Editing a minibinder against a winged helix-turn-helix domain

The starting design is a 90-residue minibinder that lays four strands against a winged helix-turn-helix domain-containing protein from Bacillota. Nothing here has been assayed, and every structure and effect on binding is a model's prediction.

Target sequence: MLNESRAELIKDGKSIGLSAKELKILSLFAHNQNQIISKEKLWDKVWGEDYVGFDNTIMVHIRKVREKLEDNPSKPEYILTIKGLGYKLAVKED

Starting binder: GLTLLEKLELLLKAPVGSTIEDTLIVDGKEVDLVVGFLSPKPNGPPYFYYIEVIYKEKNYIFDADADKIKSAEQLKEKVIEFIREVIKEN

Predicted structure:
């Protein structure tokens, strides 16, 4: 569970703090659940036009978000890579 | 298009943050592959190869220490080994 006002992730009853970039990334995915977000959209929404693009930056930050969100970051179940298109926050729909 | 080995040769010469993608048939199974040359730091070591396999809509990630990879052939060996482990697990 994401607490946007406190920049915290609630996981198994524990609060995990988020950096400013991690919060922006998780918030974007949480508002676009089960939708593919391209690398270009992530860059635009999280870093914006005032940053010089660093190819390493997006993947390293996705890795950092997975380390906090996933039970096993090497087998992610929530933040999924969609090859050739981008990333998705997968949640069960009911 | 380029073979997996040719893509990995390009990756070994590429700047940090570079990736390649492929779709492969290994042991009769189709898998999607992403390999990246990354660093946790913005401008330097340590470096690693990020190997992501997508199979049956599941993601599997393995990081290989770049200091232990001397050639595209060695990187390909690590990639294929990991793909086979992913297939075996499923």
């Amino acid at each position: 569970m994401l607490n946007e006002s406190r920049a915290e992730l609630i996981k198994d009853g524990k609060s995990i703090g988020l950096s400013a970039k991690e919060l922006k990334i998780l918030s974007l995915f949480a508002h676009n659940q089960n939708q593919i977000i391209s690398k270009e959209k992530l860059w635009d929404k999280v870093w914006g036009e005032d940053y010089v693009g660093f190819d390493n930056t997006i993947m390293v930050h996705i890795r950092k978000v997975r380390e906090k969100l996933e039970d096993n970051p090497s087998k992610p179940e929530y933040i999924l890579t969609i090859k050739g298109l981008g990333y998705k926050l997968a949640v069960k729909e009911d | 298009g380029l073979t997996l080995l040719e893509k990995l040769e390009l990756l070994l010469k590429a700047p940090v943050g570079s990736t390649i993608e492929d779709t492969l048939i290994v042991d009769g199974k189709e898998v999607d592959l992403v390999v990246g040359f990354l660093s946790p730091k913005p401008n330097g070591p340590p470096y690693f190869y990020y190997i992501e396999v997508i199979y049956k809509e599941k993601n599997y990630i393995f990081d290989a220490d770049a200091d232990k990879i001397k050639s595209a052939e060695q990187l390909k060996e690590k990639v294929i080994e990991f793909i086979r482990e992913v297939i075996k697990e499923n």

The binder's first two strands reach the target's Met59 and Lys83. Its third crosses the target's helical Arg63 and Arg66, and its fourth runs beside the target loop from Ser74 to Pro76. Each mutant is made from, and compared with, the best design so far, called the incumbent.

The first mutant changes Glu21 to Tyr in the first strand. The predicted effect on binding is negative. Glu21 rests against the target's Lys83 and hydrogen bonds to the backbone of its Gly84. The mutant cannot be placed reliably, so it is only an inference that this spot prefers an acid to a bulky ring.

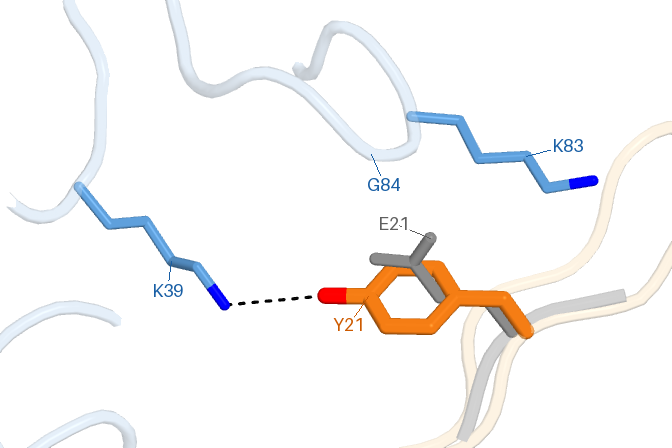
Glu21 to Tyr near target Lys39, Lys83 and Gly84, with the old side chain gray, the new one orange and target residues blue. In every panel, a dashed line is a polar contact in that particular model; some don't hold up in repeat predictions, and the text doesn't count them.

With Tyr50 to Arg, in the third strand, the predicted interface is much worse than the incumbent's. Tyr50 touches the target's Met59 and hydrogen bonds to its Arg66. No trustworthy pose emerges for the mutant, but another positive charge beside the target's Arg63 and Arg66 would plausibly be repelled.

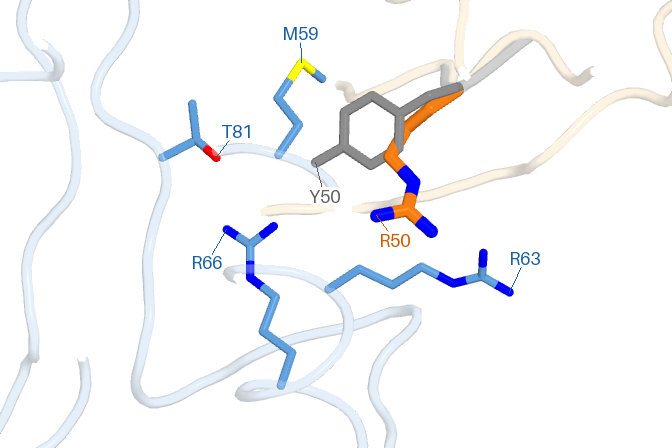
Tyr50 to Arg near target Met59, Arg63, Arg66 and Thr81.

Asn59 to Gln, in the fourth strand, is computed to be favorable for binding. Both amides contact the target's Pro76 and Leu80, but glutamine also reaches its Thr81 and hydrogen bonds to that backbone. One extra methylene seems to supply the necessary reach, and this mutant becomes the incumbent.

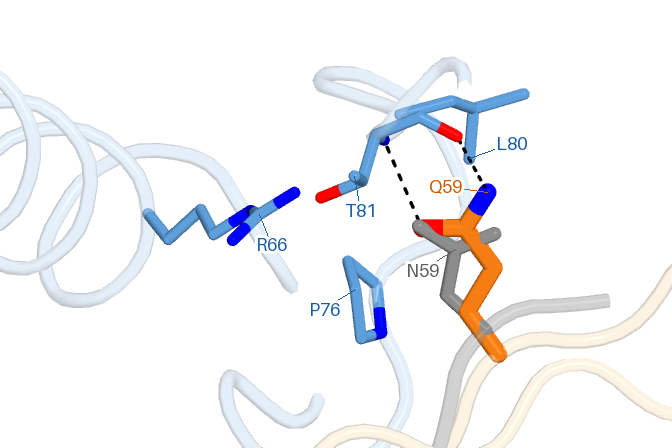
Asn59 to Gln near target Arg66, Pro76, Leu80 and Thr81.

With Ile61 to Tyr, further along that strand, predicted affinity decreases sharply. Ile61 sits against the target's Ser74 and Pro76 and shares a backbone hydrogen bond with that serine. Tyrosine keeps all this and adds the target's Arg63 and Pro73, while the binder's Tyr50 loses target Met59. The ring may crowd its neighbors, and more contacts evidently need not mean a better fit.

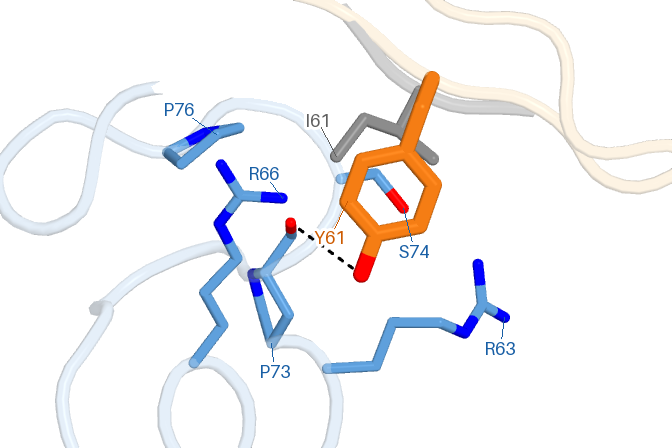
Ile61 to Tyr near target Arg63, Arg66, Pro73, Ser74 and Pro76.

The Ile61 to Asp mutant's affinity is estimated to be far lower than the incumbent's. Its placement is too uncertain to read contacts from. Aspartate would put a charge where isoleucine offers a nonpolar surface to the target's Pro76, and it is also a poor strand former.

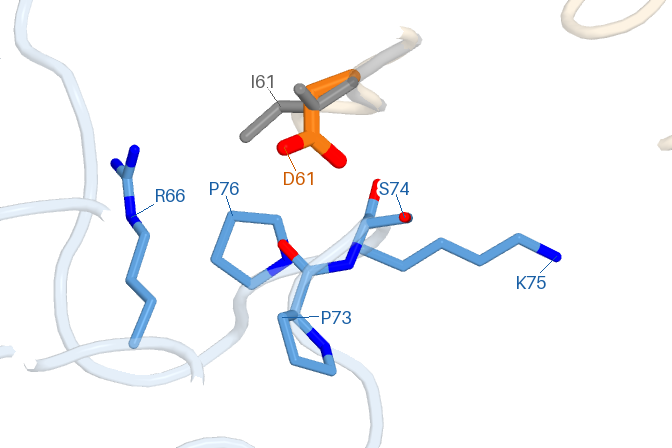
Ile61 to Asp, laid onto the earlier design's pose, near target Arg66 and the Pro73 to Pro76 loop.

Per the model, Tyr50 to Gln probably boosts affinity. The position gives up the target's Met59 and Arg66 and hydrogen bonds to its Arg63 instead. Elsewhere, the binder's Val34 meets target Lys83, and its Glu52 recovers the starting design's salt bridge to target Arg66. A slim, neutral amide may suit the space beside these arginines better than a ring or a cation. Gln50 is carried forward.

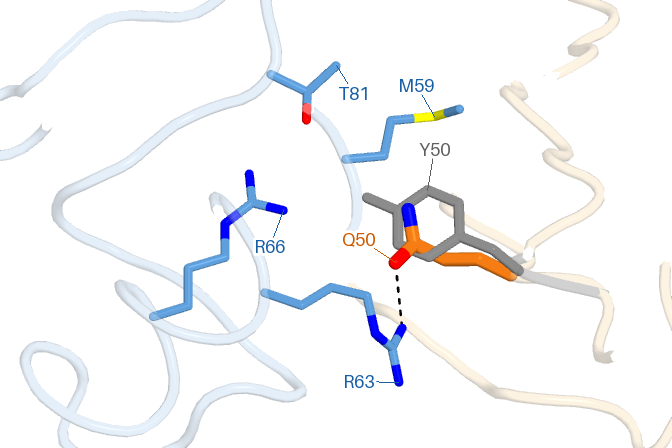
Tyr50 to Gln near target Met59, Arg63, Arg66 and Thr81.

The next mutant pairs Gln50 to Trp with Gln59 to Asn, and the predicted effect is strongly negative. Tryptophan leans on the target's Met59 and Arg63 without glutamine's hydrogen bond, while asparagine falls short of target Thr81. The binder's Asp32 also loses its salt bridge to target Lys83. Both edits remove an earlier gain, so their shares of the loss are unclear.

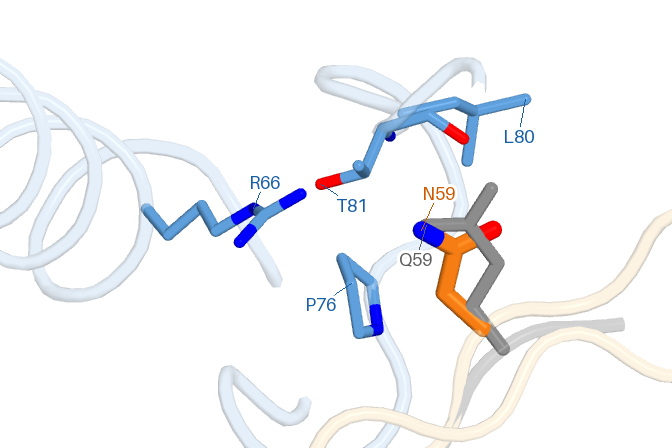
Gln59 to Asn near target Arg66, Pro76, Leu80 and Thr81.

With Asp32 to His and Glu52 to His, the modelled interface is much worse than the incumbent's. In the second strand, His32 only grazes the target's Lys83. In the third, His52 still touches target Thr81 but loses the hydrogen bond to it and the salt bridge to target Arg66. Mostly neutral histidines are probably poor substitutes for acids on this basic surface, though neither edit is tested alone.

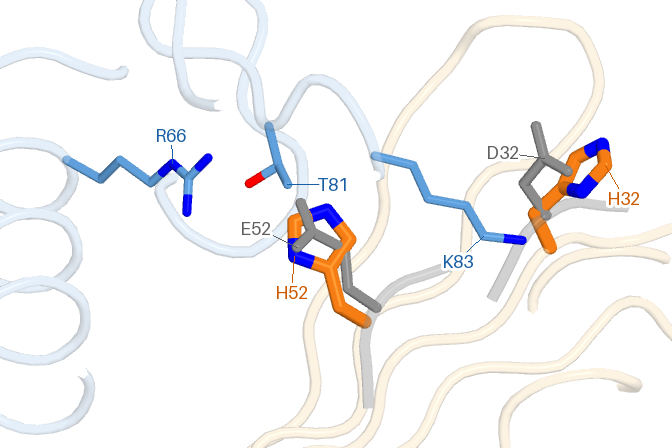
Glu52 to His and Asp32 to His near target Arg66, Thr81 and Lys83.

Thr19 to Ser, in the first strand, is predicted to be neutral for binding. Threonine touches the target's Met59, whereas serine, a methyl group smaller, has no lasting partner. That contact appears to contribute little, and the incumbent stays.

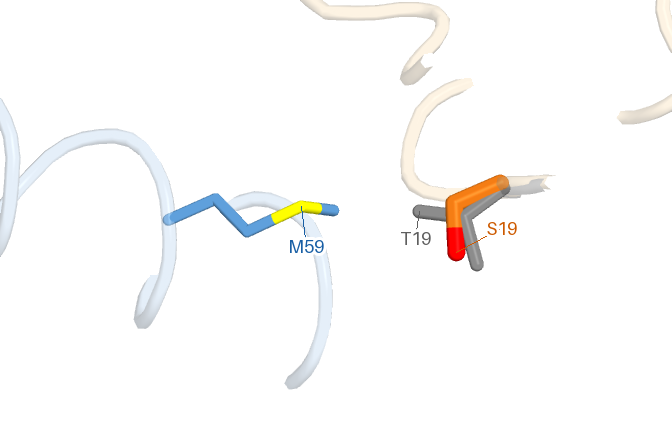
Thr19 to Ser near target Met59.

With Gln50 to His and Ile61 to Leu, computed affinity decreases. Histidine drops the hydrogen bond to the target's Arg63 and just brushes its Met59. Leucine preserves isoleucine's contacts and adds target Arg66, while the binder's Val34 leaves target Lys83. The missing hydrogen bond is a reasonable suspect, but leucine's different branching could matter too.

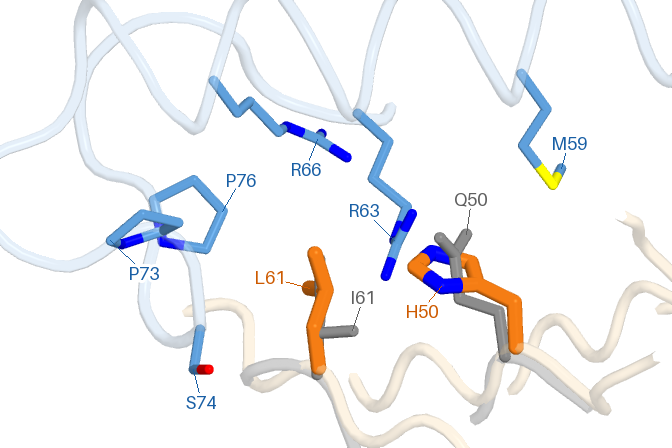
Ile61 to Leu and Gln50 to His near target Met59, Arg63, Arg66, Pro73, Ser74 and Pro76.

The Glu89 to Lys mutant's affinity is estimated to be close to the incumbent's. This reversal of charge, at the end of the binder's second helix, removes a salt bridge to the target's Lys75 and puts nothing in its place. The pair may be too exposed to water to count for much. Glu89 remains.

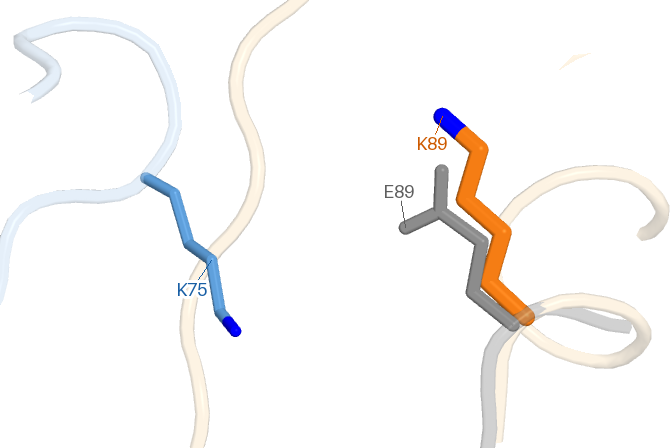
Glu89 to Lys near target Lys75.

According to the model, Tyr60 to Asn probably leaves affinity about the same. Both side chains lie against the target's Lys75 from the fourth strand, suggesting that this contact needs no aromatic ring. The incumbent is unchanged.

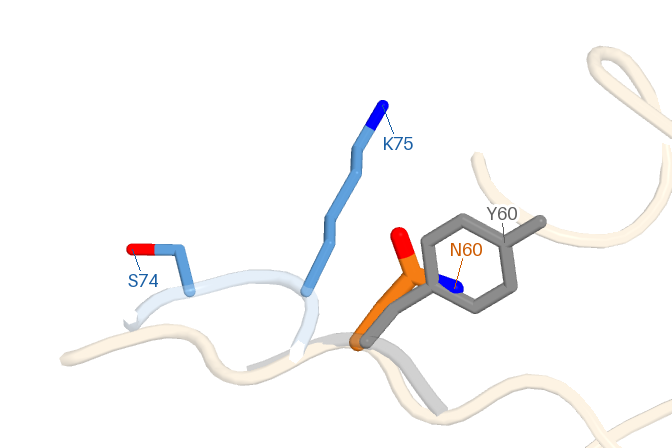
Tyr60 to Asn near target Ser74 and Lys75.

Leu2 to Met and Pro42 to Gly, both in loops, together have a positive predicted effect on binding. Position 2 makes no sustained target contact either way, and position 42 goes from none to a faint touch on the target's Asn56. Glycine might let its loop relax, but the contacts do not explain the gain. Both edits join the incumbent.

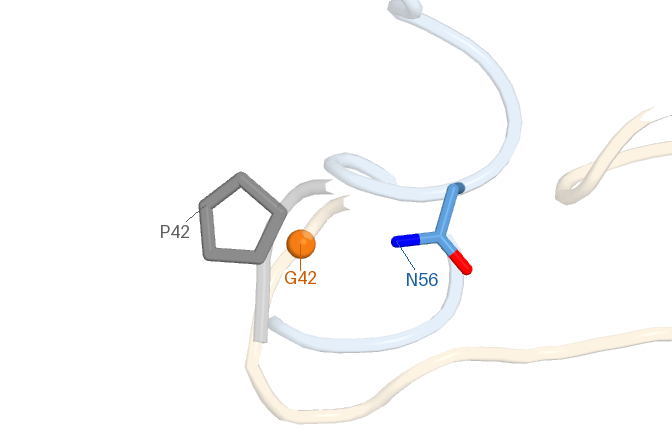
Pro42 to Gly near target Asn56.

For Val16 to Trp with Gln50 to Phe, the predicted interface is worse than the incumbent's. Tryptophan rests on the target's Asn56 from a loop, as valine does. Phenylalanine reaches target Met59 but cannot hydrogen bond to target Arg63, and the binder's Val34 again leaves target Lys83. This fits a preference for glutamine at 50, although the tryptophan may contribute.

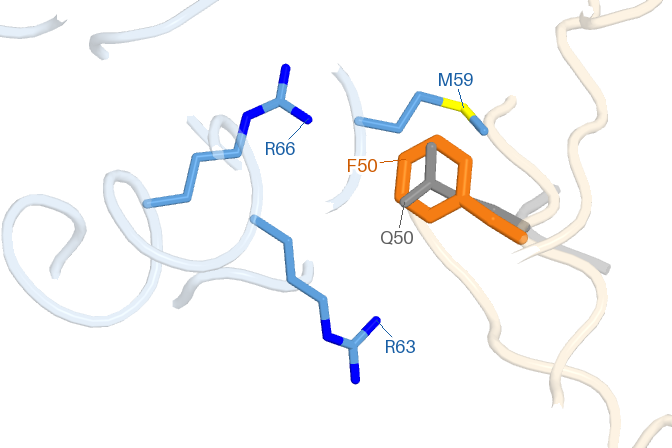
Gln50 to Phe near target Met59, Arg63 and Arg66.

Val16 to Gln with Gln50 to Trp is computed to be very unfavorable for binding. Gln16 keeps the contact with target Asn56, while Trp50 trades the bond to target Arg63 for contact with target Met59. The binder's Leu38 gains target Val60, and its Val34 loses target Lys83. Both mutants carrying Trp50 fare badly, which implicates the large ring without isolating it.

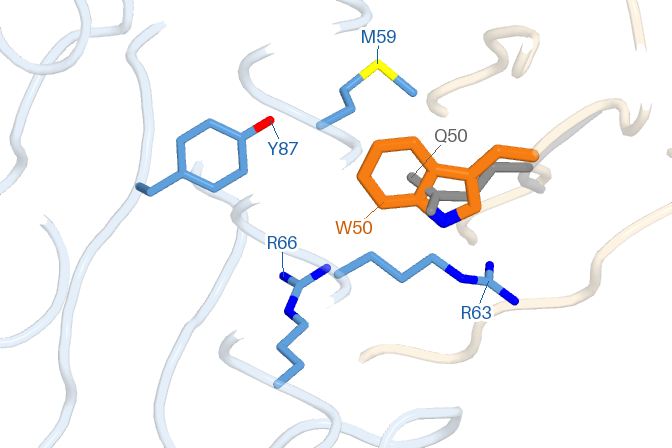
Gln50 to Trp near target Met59, Arg63, Arg66 and Tyr87.

With Leu38 to His and Glu89 to Asn, predicted affinity decreases steeply. In the second strand, histidine extends leucine's contact with target Met59 to target Val60 and Arg63, but the binder's Thr19 and Phe48 lose their hold on that helix. Asn89 gives up the bridge to target Lys75. Since losing that bridge cost little earlier, the polar ring at 38 is the likelier cause.

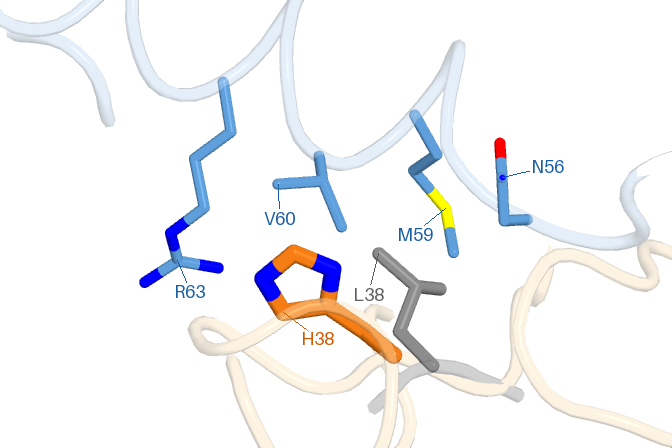
Leu38 to His near target Asn56, Met59, Val60 and Arg63.

The mutant combining Pro40 to Glu and Gly44 to Lys, both loop edits, has a higher estimated affinity than the incumbent. Proline scarcely reaches the target's Val60, whereas glutamate settles against it and forms a salt bridge with target Arg63, despite lying near the like-charged target Glu67. Position 44 has no stable target contact before or after. The new bridge is an appealing explanation, but the edits are not separated, and both are kept.

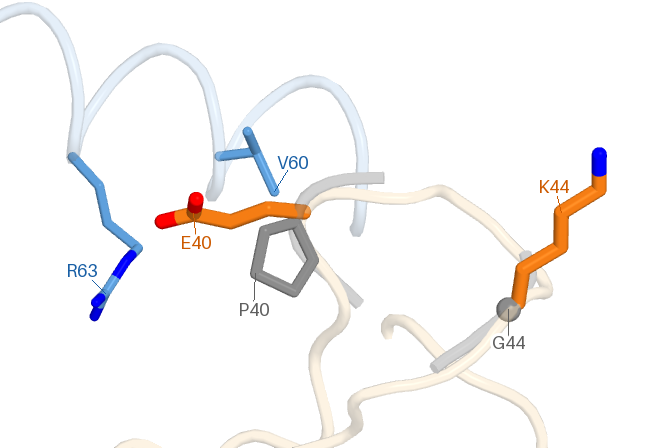
Pro40 to Glu and Gly44 to Lys near target Val60 and Arg63.

Per the model, Gly42 to Asn probably makes little difference to affinity. Glycine's faint contact with the target's Asn56 disappears, while the binder's neighboring Asn43 gains a hydrogen bond to that residue. Glycine therefore seems inessential here, though the incumbent retains it.

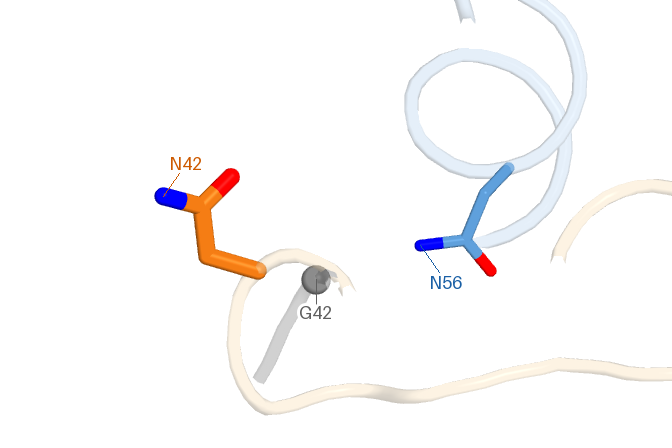
Gly42 to Asn near target Asn56.

The best design overall carries Leu2 to Met, Pro40 to Glu, Pro42 to Gly, Gly44 to Lys, Tyr50 to Gln and Asn59 to Gln. It is predicted to bind far better than the start, with a confidently modelled interface.

Final binder: GMTLLEKLELLLKAPVGSTIEDTLIVDGKEVDLVVGFLSEKGNKPPYFYQIEVIYKEKQYIFDADADKIKSAEQLKEKVIEFIREVIKEN

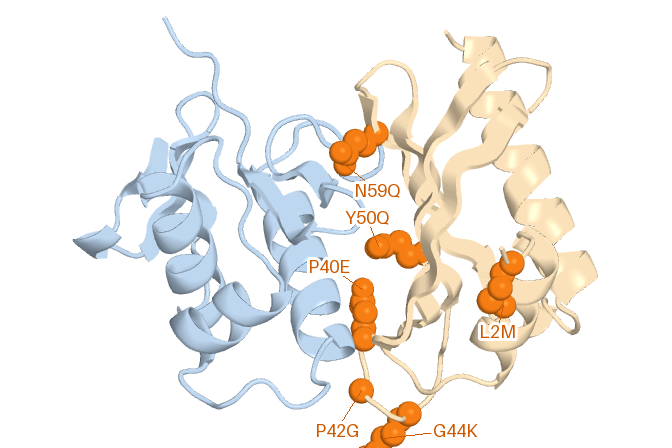
The final complex, with the target pale blue, the binder pale orange and side chains that differ from the start as orange spheres.

The predictions favor a binder that meets this target's basic surface with acids and slim amides. Binder Glu21 and Asp32 flank target Lys83, Glu52 pairs with target Arg66, and Glu40 and Asp63 pair with target Arg63, although of these only Glu21 is tested alone. The clearest gains come from glutamines at binder positions 50 and 59, which hydrogen bond to the target's Arg63 and the backbone of its Thr81.

Between the polar contacts, the predictions favor moderately sized aliphatic side chains, with binder Ile61 against target Pro76 and probably Leu38 against target Met59. Binder positions 19, 60 and 89 tolerate the single edits tried. The choices to avoid appear to be a positive charge or a ring at 50, tyrosine at 21, tyrosine or aspartate at 61, and giving up the acids at 32 and 52 together.